# Shaping a minibinder for a Prevotella ankyrin repeat protein

The binder covers a mostly helical surface near the N-terminus of an ankyrin repeat protein from Prevotella. Hydrophobic side chains fill the middle of this surface, with polar and charged ones around the rim.

Target sequence: MECVYSDDMYCYDALYMAVDKGNAELVKLFLSLGANANVAYNEDGLCPLVMSCNMNSYPVTCLLLQYGAKANGLGNLGGDYITYPLMVAVDKNNINMVKVLLKYGAKTKVKDRSRMPPLSIARRHKNVEMIKLLEKSR

Starting binder: QEFKFLDSFSSEDLRLILAALFMILRARFGKDDEKLQELIEEAKTMGNDPDALRKFIKKVIKYLENQ

Backbone model:
Amino acid sequence: MECVYSDDMYCYDALYMAVDKGNAELVKLFLSLGANANVAYNEDGLCPLVMSCNMNSYPVTCLLLQYGAKANGLGNLGGDYITYPLMVAVDKNNINMVKVLLKYGAKTKVKDRSRMPPLSIARRHKNVEMIKLLEKSR
Amino acid sequence: QEFKFLDSFSSEDLRLILAALFMILRARFGKDDEKLQELIEEAKTMGNDPDALRKFIKKVIKYLENQ
């Protein structure tokens, strides 16, 4: 669906477009101008923080958290895969992403539809550093 | 050199950025806001000249910053 400078201009949130492009300067601009860091993009409940984690976009994730994105906000990645930012970051073995999420209050004992908590994912990956990080942050 | 990062965007991307700014304006001030409608009508008269688009985008950003 295409929206062209009309009253029905967009089918999705401005912040979604900036996050989708992975452009931290554009994300920072929109957040500084008042874009809502916690808005769901559509009926499926896409959230900026889960999306940026799924893209491995560390700078964008940091900006979202700095501007008040809820570290424990649920987001749909498609196909009814509703999950938490921390789950995504652990699944991608992204230590720095996990550290910043924990700094902003991500809970380590979350479960998505799979009922597989972050620590179980880290153990399946055999990621010792991640296991220690998640155990220490209880 | 304000908003120098805009220099790297194509006309298509600049139009998407402008449209995103209008979504922010609509969310902050409401879709019936007189200034928003004025800016939208001005945007409809614009072609695809990247320099003109950048100038207009900067105008919209500056308006938002002063609110």
């Amino acid at each position: 669906m295409e929206c062209v400078y009309s009253d029905d201009m967009y089918c999705y949130d401005a912040l979604y477009m900036a996050v989708d492009k992975g452009n931290a300067e554009l994300v920072k601009l929109f957040l500084s101008l008042g874009a809502n860091a916690n808005v769901a993009y559509n009926e499926d409940g896409l959230c900026p923080l889960v999306m940026s984690c799924n893209m491995n976009s560390y700078p964008v994730t940091c900006l979202l958290l700095q501007y008040g994105a809820k570290a424990n906000g649920l987001g749909n990645l498609g196909g009814d895969y509703i999950t938490y930012p921390l789950m995504v970051a652990v699944d991608k073995n992204n230590i720095n992403m996990v550290k910043v999420l924990l700094k902003y209050g991500a809970k380590t004992k979350v479960k998505d539809r799979s009922r597989m908590p972050p620590l179980s994912i880290a153990r399946r990956h055999k990621n010792v550093e991640m296991i220690k990080l998640l155990e220490k942050s209880r | 050199q304000e908003f120098k990062f805009l220099d790297s965007f194509s006309s298509e991307d600049l139009r998407l950025i402008l449209a995103a700014l209008f979504m922010i304006l609509r969310a902050r001030f409401g879709k019936d806001d007189e200034k928003l409608q004025e800016l939208i009508e001005e945007a409809k008269t614009m072609g695809n000249d990247p320099d003109a688009l950048r100038k207009f985008i900067k105008k919209v950003i500056k308006y938002l910053e002063n609110q």

The binder has 67 residues, with an N-terminal loop followed by three helices. Every structure and binding effect described here comes from computation, not experiment. Each round mutates the template, the leading design at that point, and is compared with it. Mutations always refer to the binder.

## The hydrophobic patch and its rim

What happens when I17F+L64F+E65W brings in three aromatic rings? Binder Ile17, in helix 1, rests on target Leu26, while in helix 3 Leu64 meets target Leu33 and Glu65 grazes it. The modelled interaction gets much weaker, and the variant has no reliable placement. The rings may be too bulky here, though none can be blamed individually.

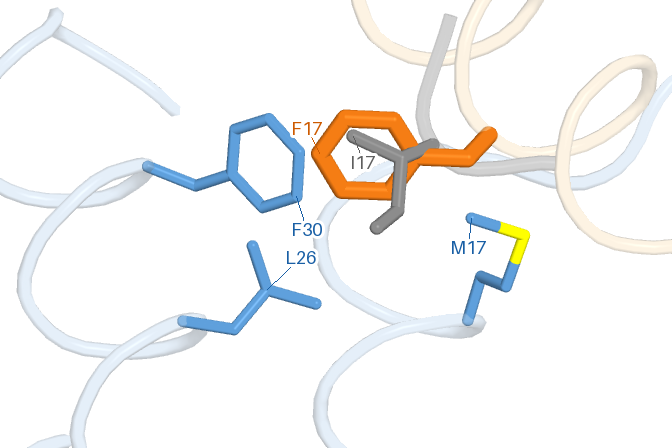
I17F beside target Met17, Leu26 and Phe30, with the old side chain in gray, the new one in orange and target residues in blue. These views use one predicted model apiece and draw its polar contacts as dashes; the text follows the consensus of the predictions, so the two can differ.

How does F5H fare in the N-terminal loop? Binder Phe5 lies against target Glu25. The mutation is predicted to be very harmful, and again the binding mode is uncertain. Histidine is smaller and more polar, so the loop probably depends on phenylalanine's nonpolar ring.

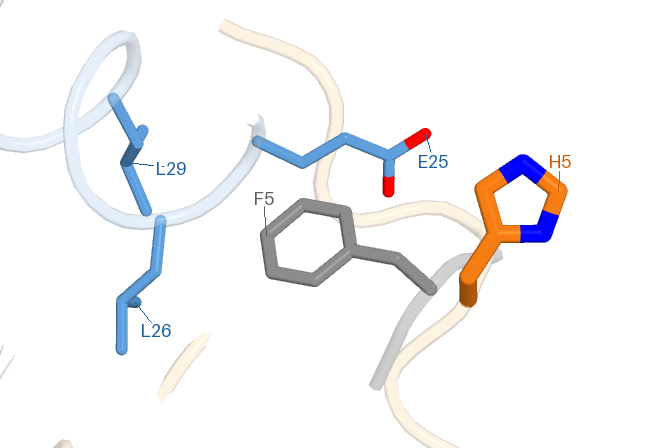
F5H, laid onto the earlier design's pose, near target Glu25, Leu26 and Leu29.

What does F22V+R28Y do to helix 1? Binder Phe22 has no lasting target contact, while Arg28 hydrogen-bonds to the backbone of target Leu33. The variant ranks lower. Neither new side chain holds on to the target, the binder shifts, and its Ile61 leaves target Leu33. Losing the hydrogen bond is a plausible cause, although Val22 may contribute.

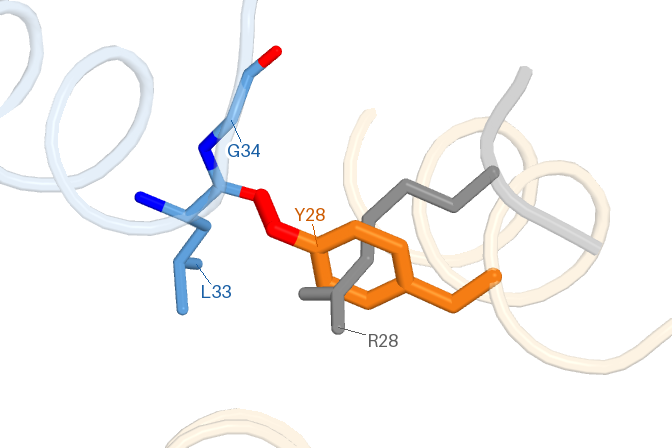
R28Y near target Leu33 and Gly34.

Does the isomer swap I24L matter? Binder Ile24, in helix 1, sits against target Phe30, Leu33 and Ala35. The modelled interface improves, and this becomes the template. Leu24 meets target Leu33, Gly34 and Ala35, while binder Ile17 gains target Met17 and binder Ile61 loses target Leu33. Leucine branches farther from the backbone, which may let the helix settle more comfortably.

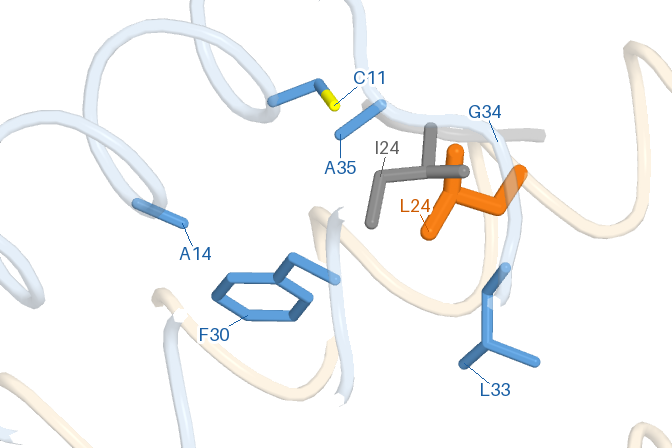
I24L among target Cys11, Ala14, Phe30, Leu33, Gly34 and Ala35.

## Helix 1 and its surroundings

What comes of trimming side chains with A19G+F22L+M46A? In this template, binder Ala19 touches target Tyr5 and Tyr10, Phe22 touches the same Tyr5, and Met46, in a loop, has no regular partner. The ranking stays about level, and the template is kept. Gly19 only brushes target Val4 and Tyr5, Leu22 retains Tyr5, and Ala46 remains uninvolved. This edge seems to tolerate smaller residues.

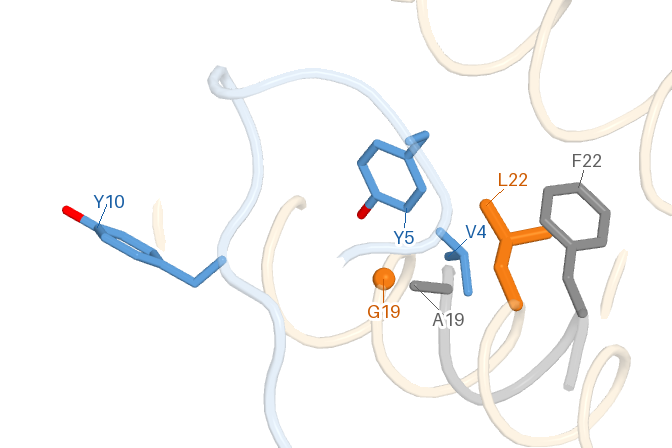
A19G and F22L near target Val4, Tyr5 and Tyr10.

Can the polar pair F5H+L16Q stand in for two hydrophobic residues? Binder Phe5 lies on target Glu25 and Leu26, and Leu16 spans target Tyr10, Asp13, Ala14 and Met17. The variant is expected to be a much weaker binder. In a shifted pose, His5 hydrogen-bonds to target Asn23 and Glu25, Gln16 keeps only Met17, and binder Leu18 loses target Tyr5. The new bonds apparently cannot replace nonpolar packing. F5H was already damaging alone, so the share due to L16Q is unclear.

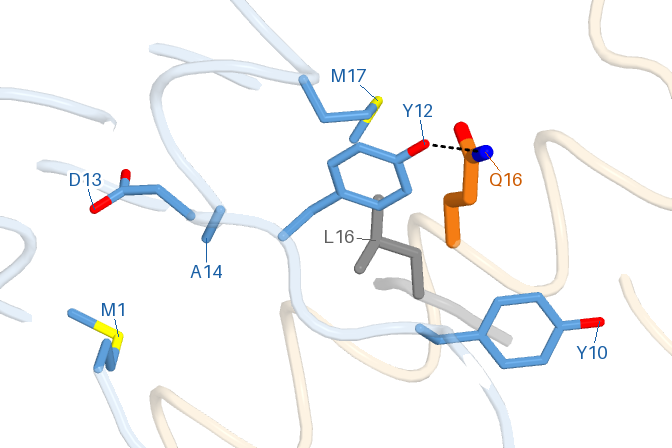
L16Q near target Tyr10, Asp13, Ala14 and Met17.

How does S8E+I61A play out? Binder Ser8, in the N-terminal loop, just reaches target Asn23, and Ile61, in helix 3, leans on target Leu29. The modelled interaction gets stronger, and both mutations enter the template. Glu8 hydrogen-bonds to Asn23, and Ala61 only skims target Leu29 and Leu33. Binder Phe3 and Phe5 now reach Leu29, while Leu18 and Ala43 leave target Tyr5. The longer polar side chain may secure the loop while alanine makes room for it, but their effects are not separated.

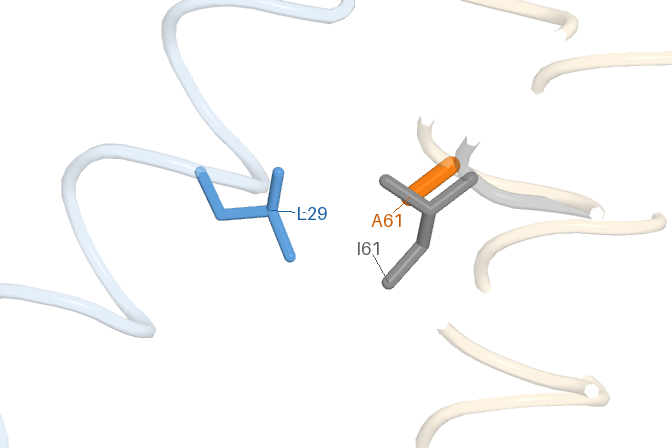
I61A beside target Leu29.

Does L36Y, in helix 2, have any effect? Binder Leu36 makes no persistent contact with the target. The mutation is predicted to be harmless but brings no gain, so it is not kept. Tyr36 does not engage the target either, which probably explains the indifference.

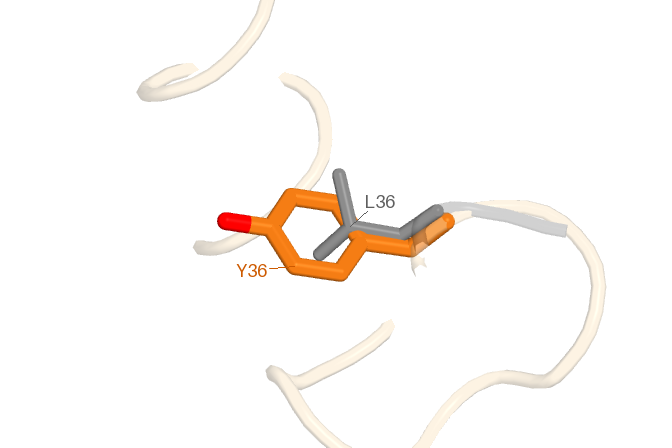
L36Y, with the old binder laid onto the new pose and no target residue close enough to draw.

What follows from E8V+L16K+L21R? Binder Glu8 bonds to target Asn23, Leu16 covers target Asp13, Ala14 and Met17, and Leu21 meets target Phe30. The modelled interface deteriorates sharply, leaving no trustworthy pose. Valine cannot make the side-chain hydrogen bond, and two positive charges now face largely nonpolar surface, where shedding water would be costly. Any of these could be responsible.

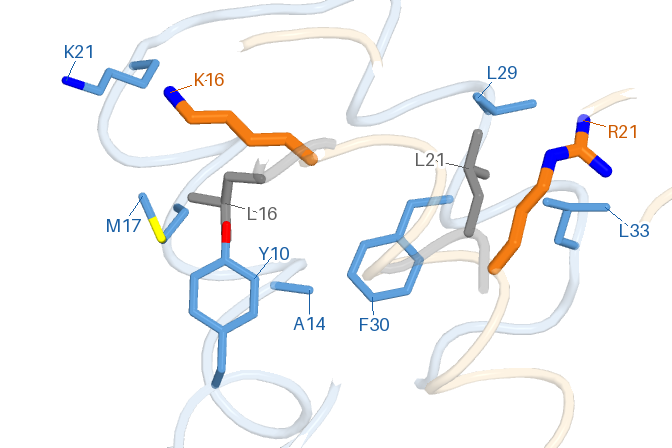
L16K and L21R near target Tyr10, Ala14, Met17, Lys21, Leu29, Phe30 and Leu33.

## The polar edges

How is the far end of helix 1 affected by M23W+R26Q+R28N? Binder Met23 touches target Asp7 and Tyr10, Arg26 forms a salt bridge with that Asp7, and Arg28 bonds to the target's Leu33 backbone. The variant ranks about the same and is set aside. Trp23 lies against target Asp7, Asp8 and Cys11, Gln26 meets target Tyr5, and Asn28 preserves the backbone bond, while binder Phe3 loses target Leu29. The salt bridge may be dispensable, or the new packing may offset its loss.

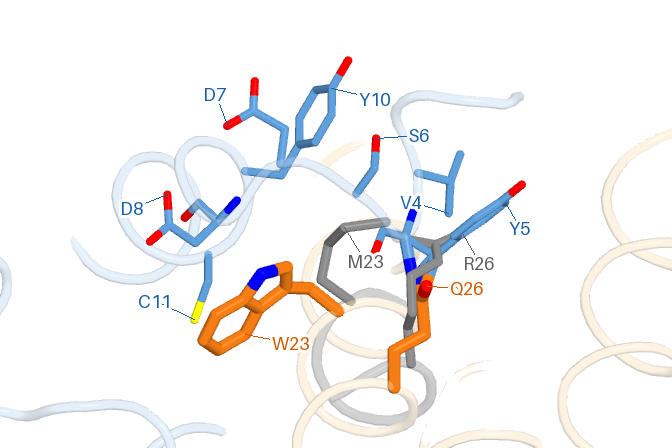
M23W and R26Q near target Tyr5, Asp7, Asp8, Tyr10 and Cys11.

Where does E8L+R28Q leave the design? Binder Glu8 and Arg28 hydrogen-bond to target Asn23 and the Leu33 backbone, respectively. The pair is predicted to be harmful. Leu8 hardly reaches Asn23, and Gln28, unlike asparagine before it, finds no stable partner. Losing bonds at both ends of the interface probably accounts for the decline.

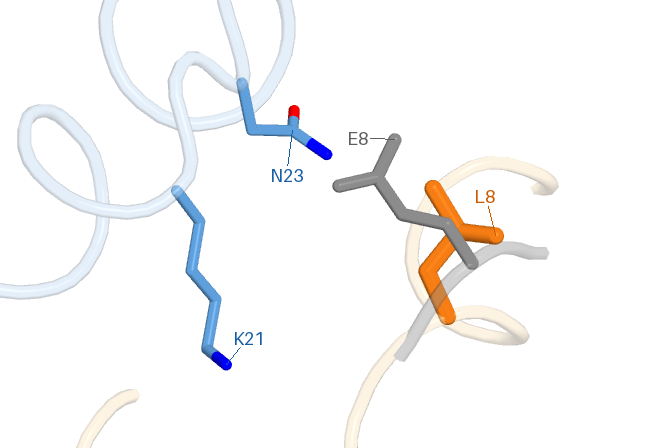
E8L near target Lys21 and Asn23.

What about the charged residues of D13E+A27R+K44R? In helix 1, binder Asp13 touches target Met17 and forms a salt bridge with target Lys21. Ala27, in the same helix, and Lys44, in helix 2, have no consistent target contact. This variant is expected to be a stronger binder and takes over as the template. Glu13 keeps both partners, Arg44 stays uninvolved, and Arg27 forms a salt bridge with target Asp8. That added charge pair is the likeliest explanation, though it is not tested alone.

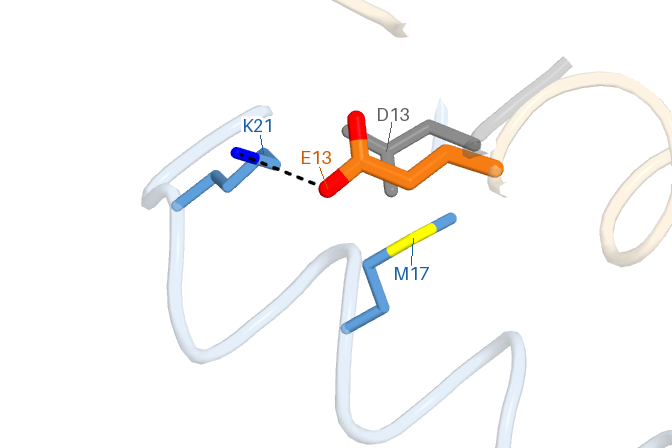
D13E beside target Met17 and Lys21.

## The second half of helix 1

How does a ring behave at position 24, with L24Y? Binder Leu24 now nestles against target Cys11, Leu33 and Ala35. The modelled interaction gets weaker. Tyr24 keeps those neighbors and adds target Phe30, and binder Leu16 gains target Tyr10, so the contacts do not explain the result. With leucine ahead of both isoleucine and tyrosine, shape may matter more here than size.

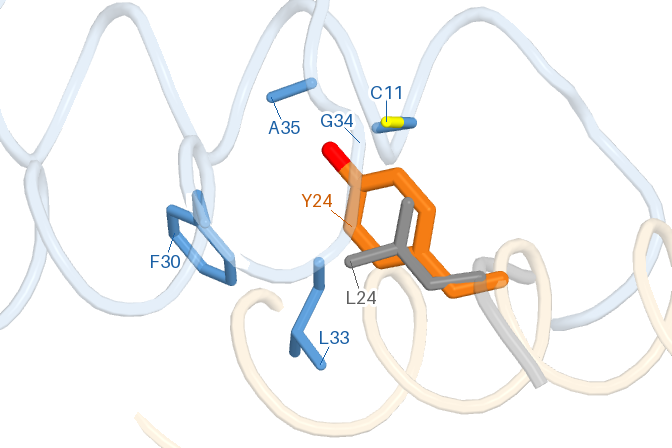
L24Y among target Cys11, Phe30, Leu33, Gly34 and Ala35.

What changes with A20G+F29V? Binder Ala20 sits on target Phe30, and Phe29 has no settled contact with the target. The modelled interface holds roughly steady, and the template stands. Gly20 only grazes target Cys11 and Phe30, Val29 remains uninvolved, and binder Phe5 loses a backbone hydrogen bond to target Asn23. The alanine methyl group appears to contribute little.

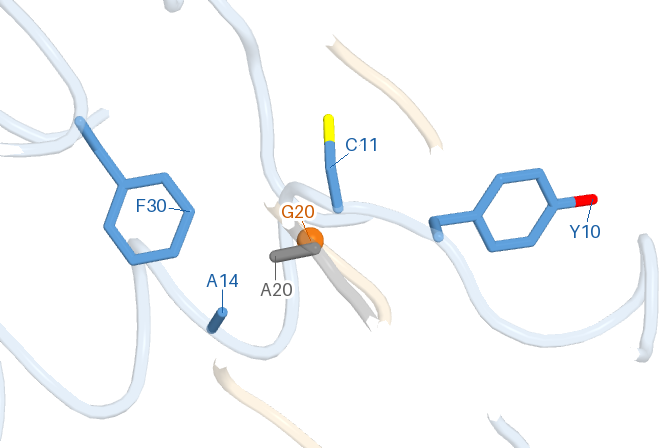
A20G near target Tyr10, Cys11, Ala14 and Phe30.

Does the kind of positive charge matter in R26K? By now, binder Arg26 makes only glancing contact with target Asp7. The swap is predicted to be neutral and is not adopted. Lys26 has no regular target partner, suggesting that this position adds little in the current template.

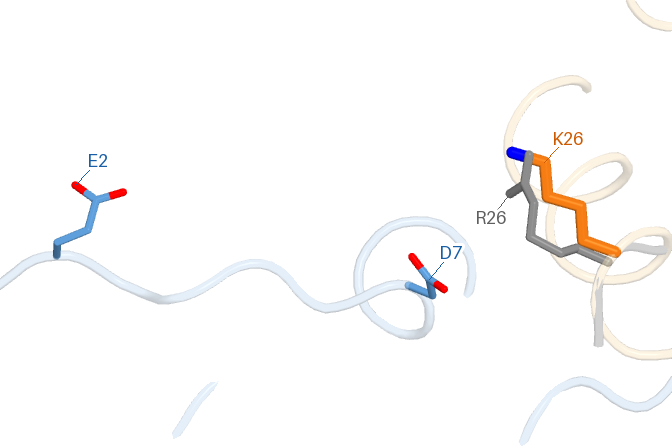
R26K near target Glu2 and Asp7.

## The N-terminal loop and nearby helices

What happens when E8Q replaces an acid with its amide? Binder Glu8 lies along target Lys21 and hydrogen-bonds to target Asn23. The variant ranks lower. Gln8 makes only faint contact with either, while binder Leu16 gains target Tyr10 and Met23 loses it. Since the two side chains are nearly the same size, the carboxylate probably matters, both as a hydrogen-bond acceptor and as a negative charge near Lys21.

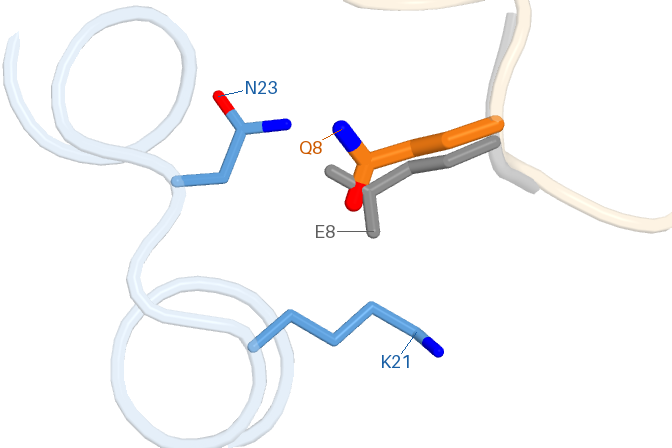
E8Q beside target Lys21 and Asn23.

How does E8K+L16I+R27K compare? Binder Glu8 engages target Lys21 and Asn23, Leu16 covers target Asp13, Ala14 and Met17, and Arg27 pairs with target Asp8. The modelled interaction gets far weaker. Lys8 loses hold of the target and Ile16 gives up Asp13, while Lys27 keeps the salt bridge and binder Ala19 gains target Tyr5. Reversing the charge near Lys21 is the leading suspect, in line with E8Q, but isoleucine may add to the cost.

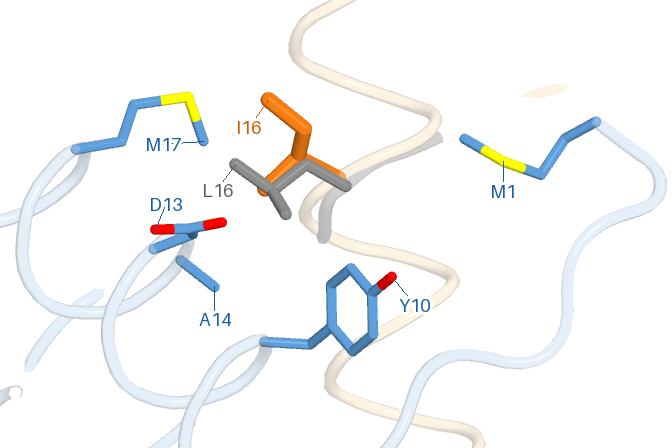
L16I near target Tyr10, Asp13, Ala14 and Met17.

What do helices 2 and 3 make of L36Y+L64M+E65D? Binder Leu36 stays clear of the target, Leu64 rests on target Leu33, and Glu65 brushes target Leu29 and Leu33. The set is predicted to be harmless, without improving on the template. Tyr36 remains uninvolved, Met64 keeps Leu33, and Asp65 just reaches it. A flexible hydrophobic side chain seems sufficient at position 64.

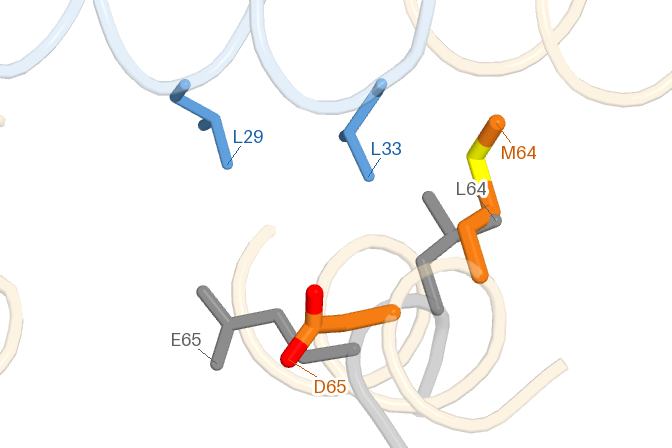
L64M and E65D near target Leu29 and Leu33.

What is the effect of F5Y+F9W+E65D? Binder Phe5 lies across target Asn23, Glu25, Leu26 and Leu29, with a backbone hydrogen bond to Asn23. Phe9 meets target Met17, Lys21, Asn23 and Leu26, and Glu65 skims target Leu29 and Leu33. The modelled interface deteriorates severely. Tyr5 and Asp65 lose steady contact, and both Trp9 and binder Glu8 let go of Asn23. Binder Lys4 instead bonds to Asn23 through the backbone, and Phe3 reaches Leu26. Because E65D was tolerated in the previous round, the larger rings probably disturb the loop's fit.

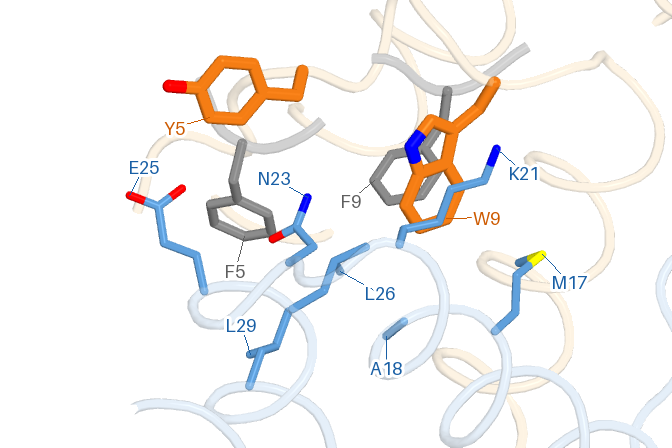
F5Y and F9W near target Met17, Lys21, Asn23, Glu25, Leu26 and Leu29.

## The whole interface

The best design overall carries S8E+D13E+I24L+A27R+K44R+I61A. It ranks far higher than the starting binder, and its interface is predicted with confidence.

Final binder: QEFKFLDEFSSEELRLILAALFMLLRRRFGKDDEKLQELIEEARTMGNDPDALRKFIKKVAKYLENQ

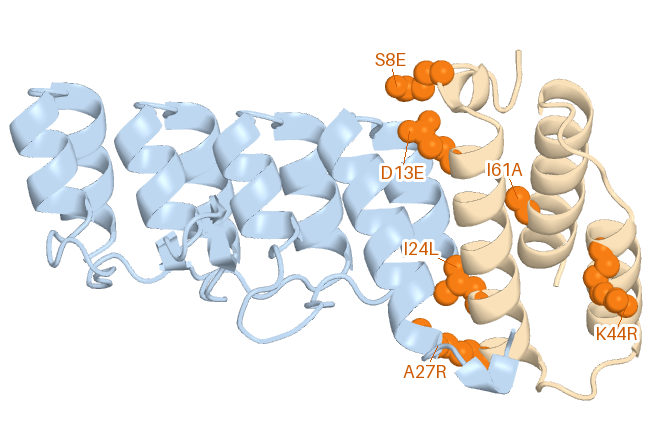
The final complex, with the target in pale blue, the binder in pale orange and side chains that differ from the start as orange spheres.

So what does this target want from a binder? The predictions favor a closely fitted hydrophobic center. Binder Leu16, Ile17, Ala20 and Leu21 cover the patch around target Ala14, Met17, Leu26 and Phe30, and leucine is the preferred residue among those tried at position 24, beside target Leu33 and Ala35. In the loop, Phe5 and Phe9 flank target Leu26. Helix 3 appears to need only modest contact, from Ala61 and a leucine or methionine at 64.

At the rim, the predictions favor complementary polar groups: glutamate at binder position 8 for target Asn23 and Lys21, an acid at 13 for Lys21, and probably a positive charge at 27 for target Asp8. Arginine or asparagine at 28 can bond to the target's Leu33 backbone. Binder positions 26 and 36 look permissive.

The predictions argue against histidine at binder position 5, tyrosine at 24 and removing the acid at 8. Less certainly, since these come only in combinations, they also disfavor polar or charged residues at 16 and 21, larger rings at 5 and 9, and aromatic bulk at 17, 64 and 65.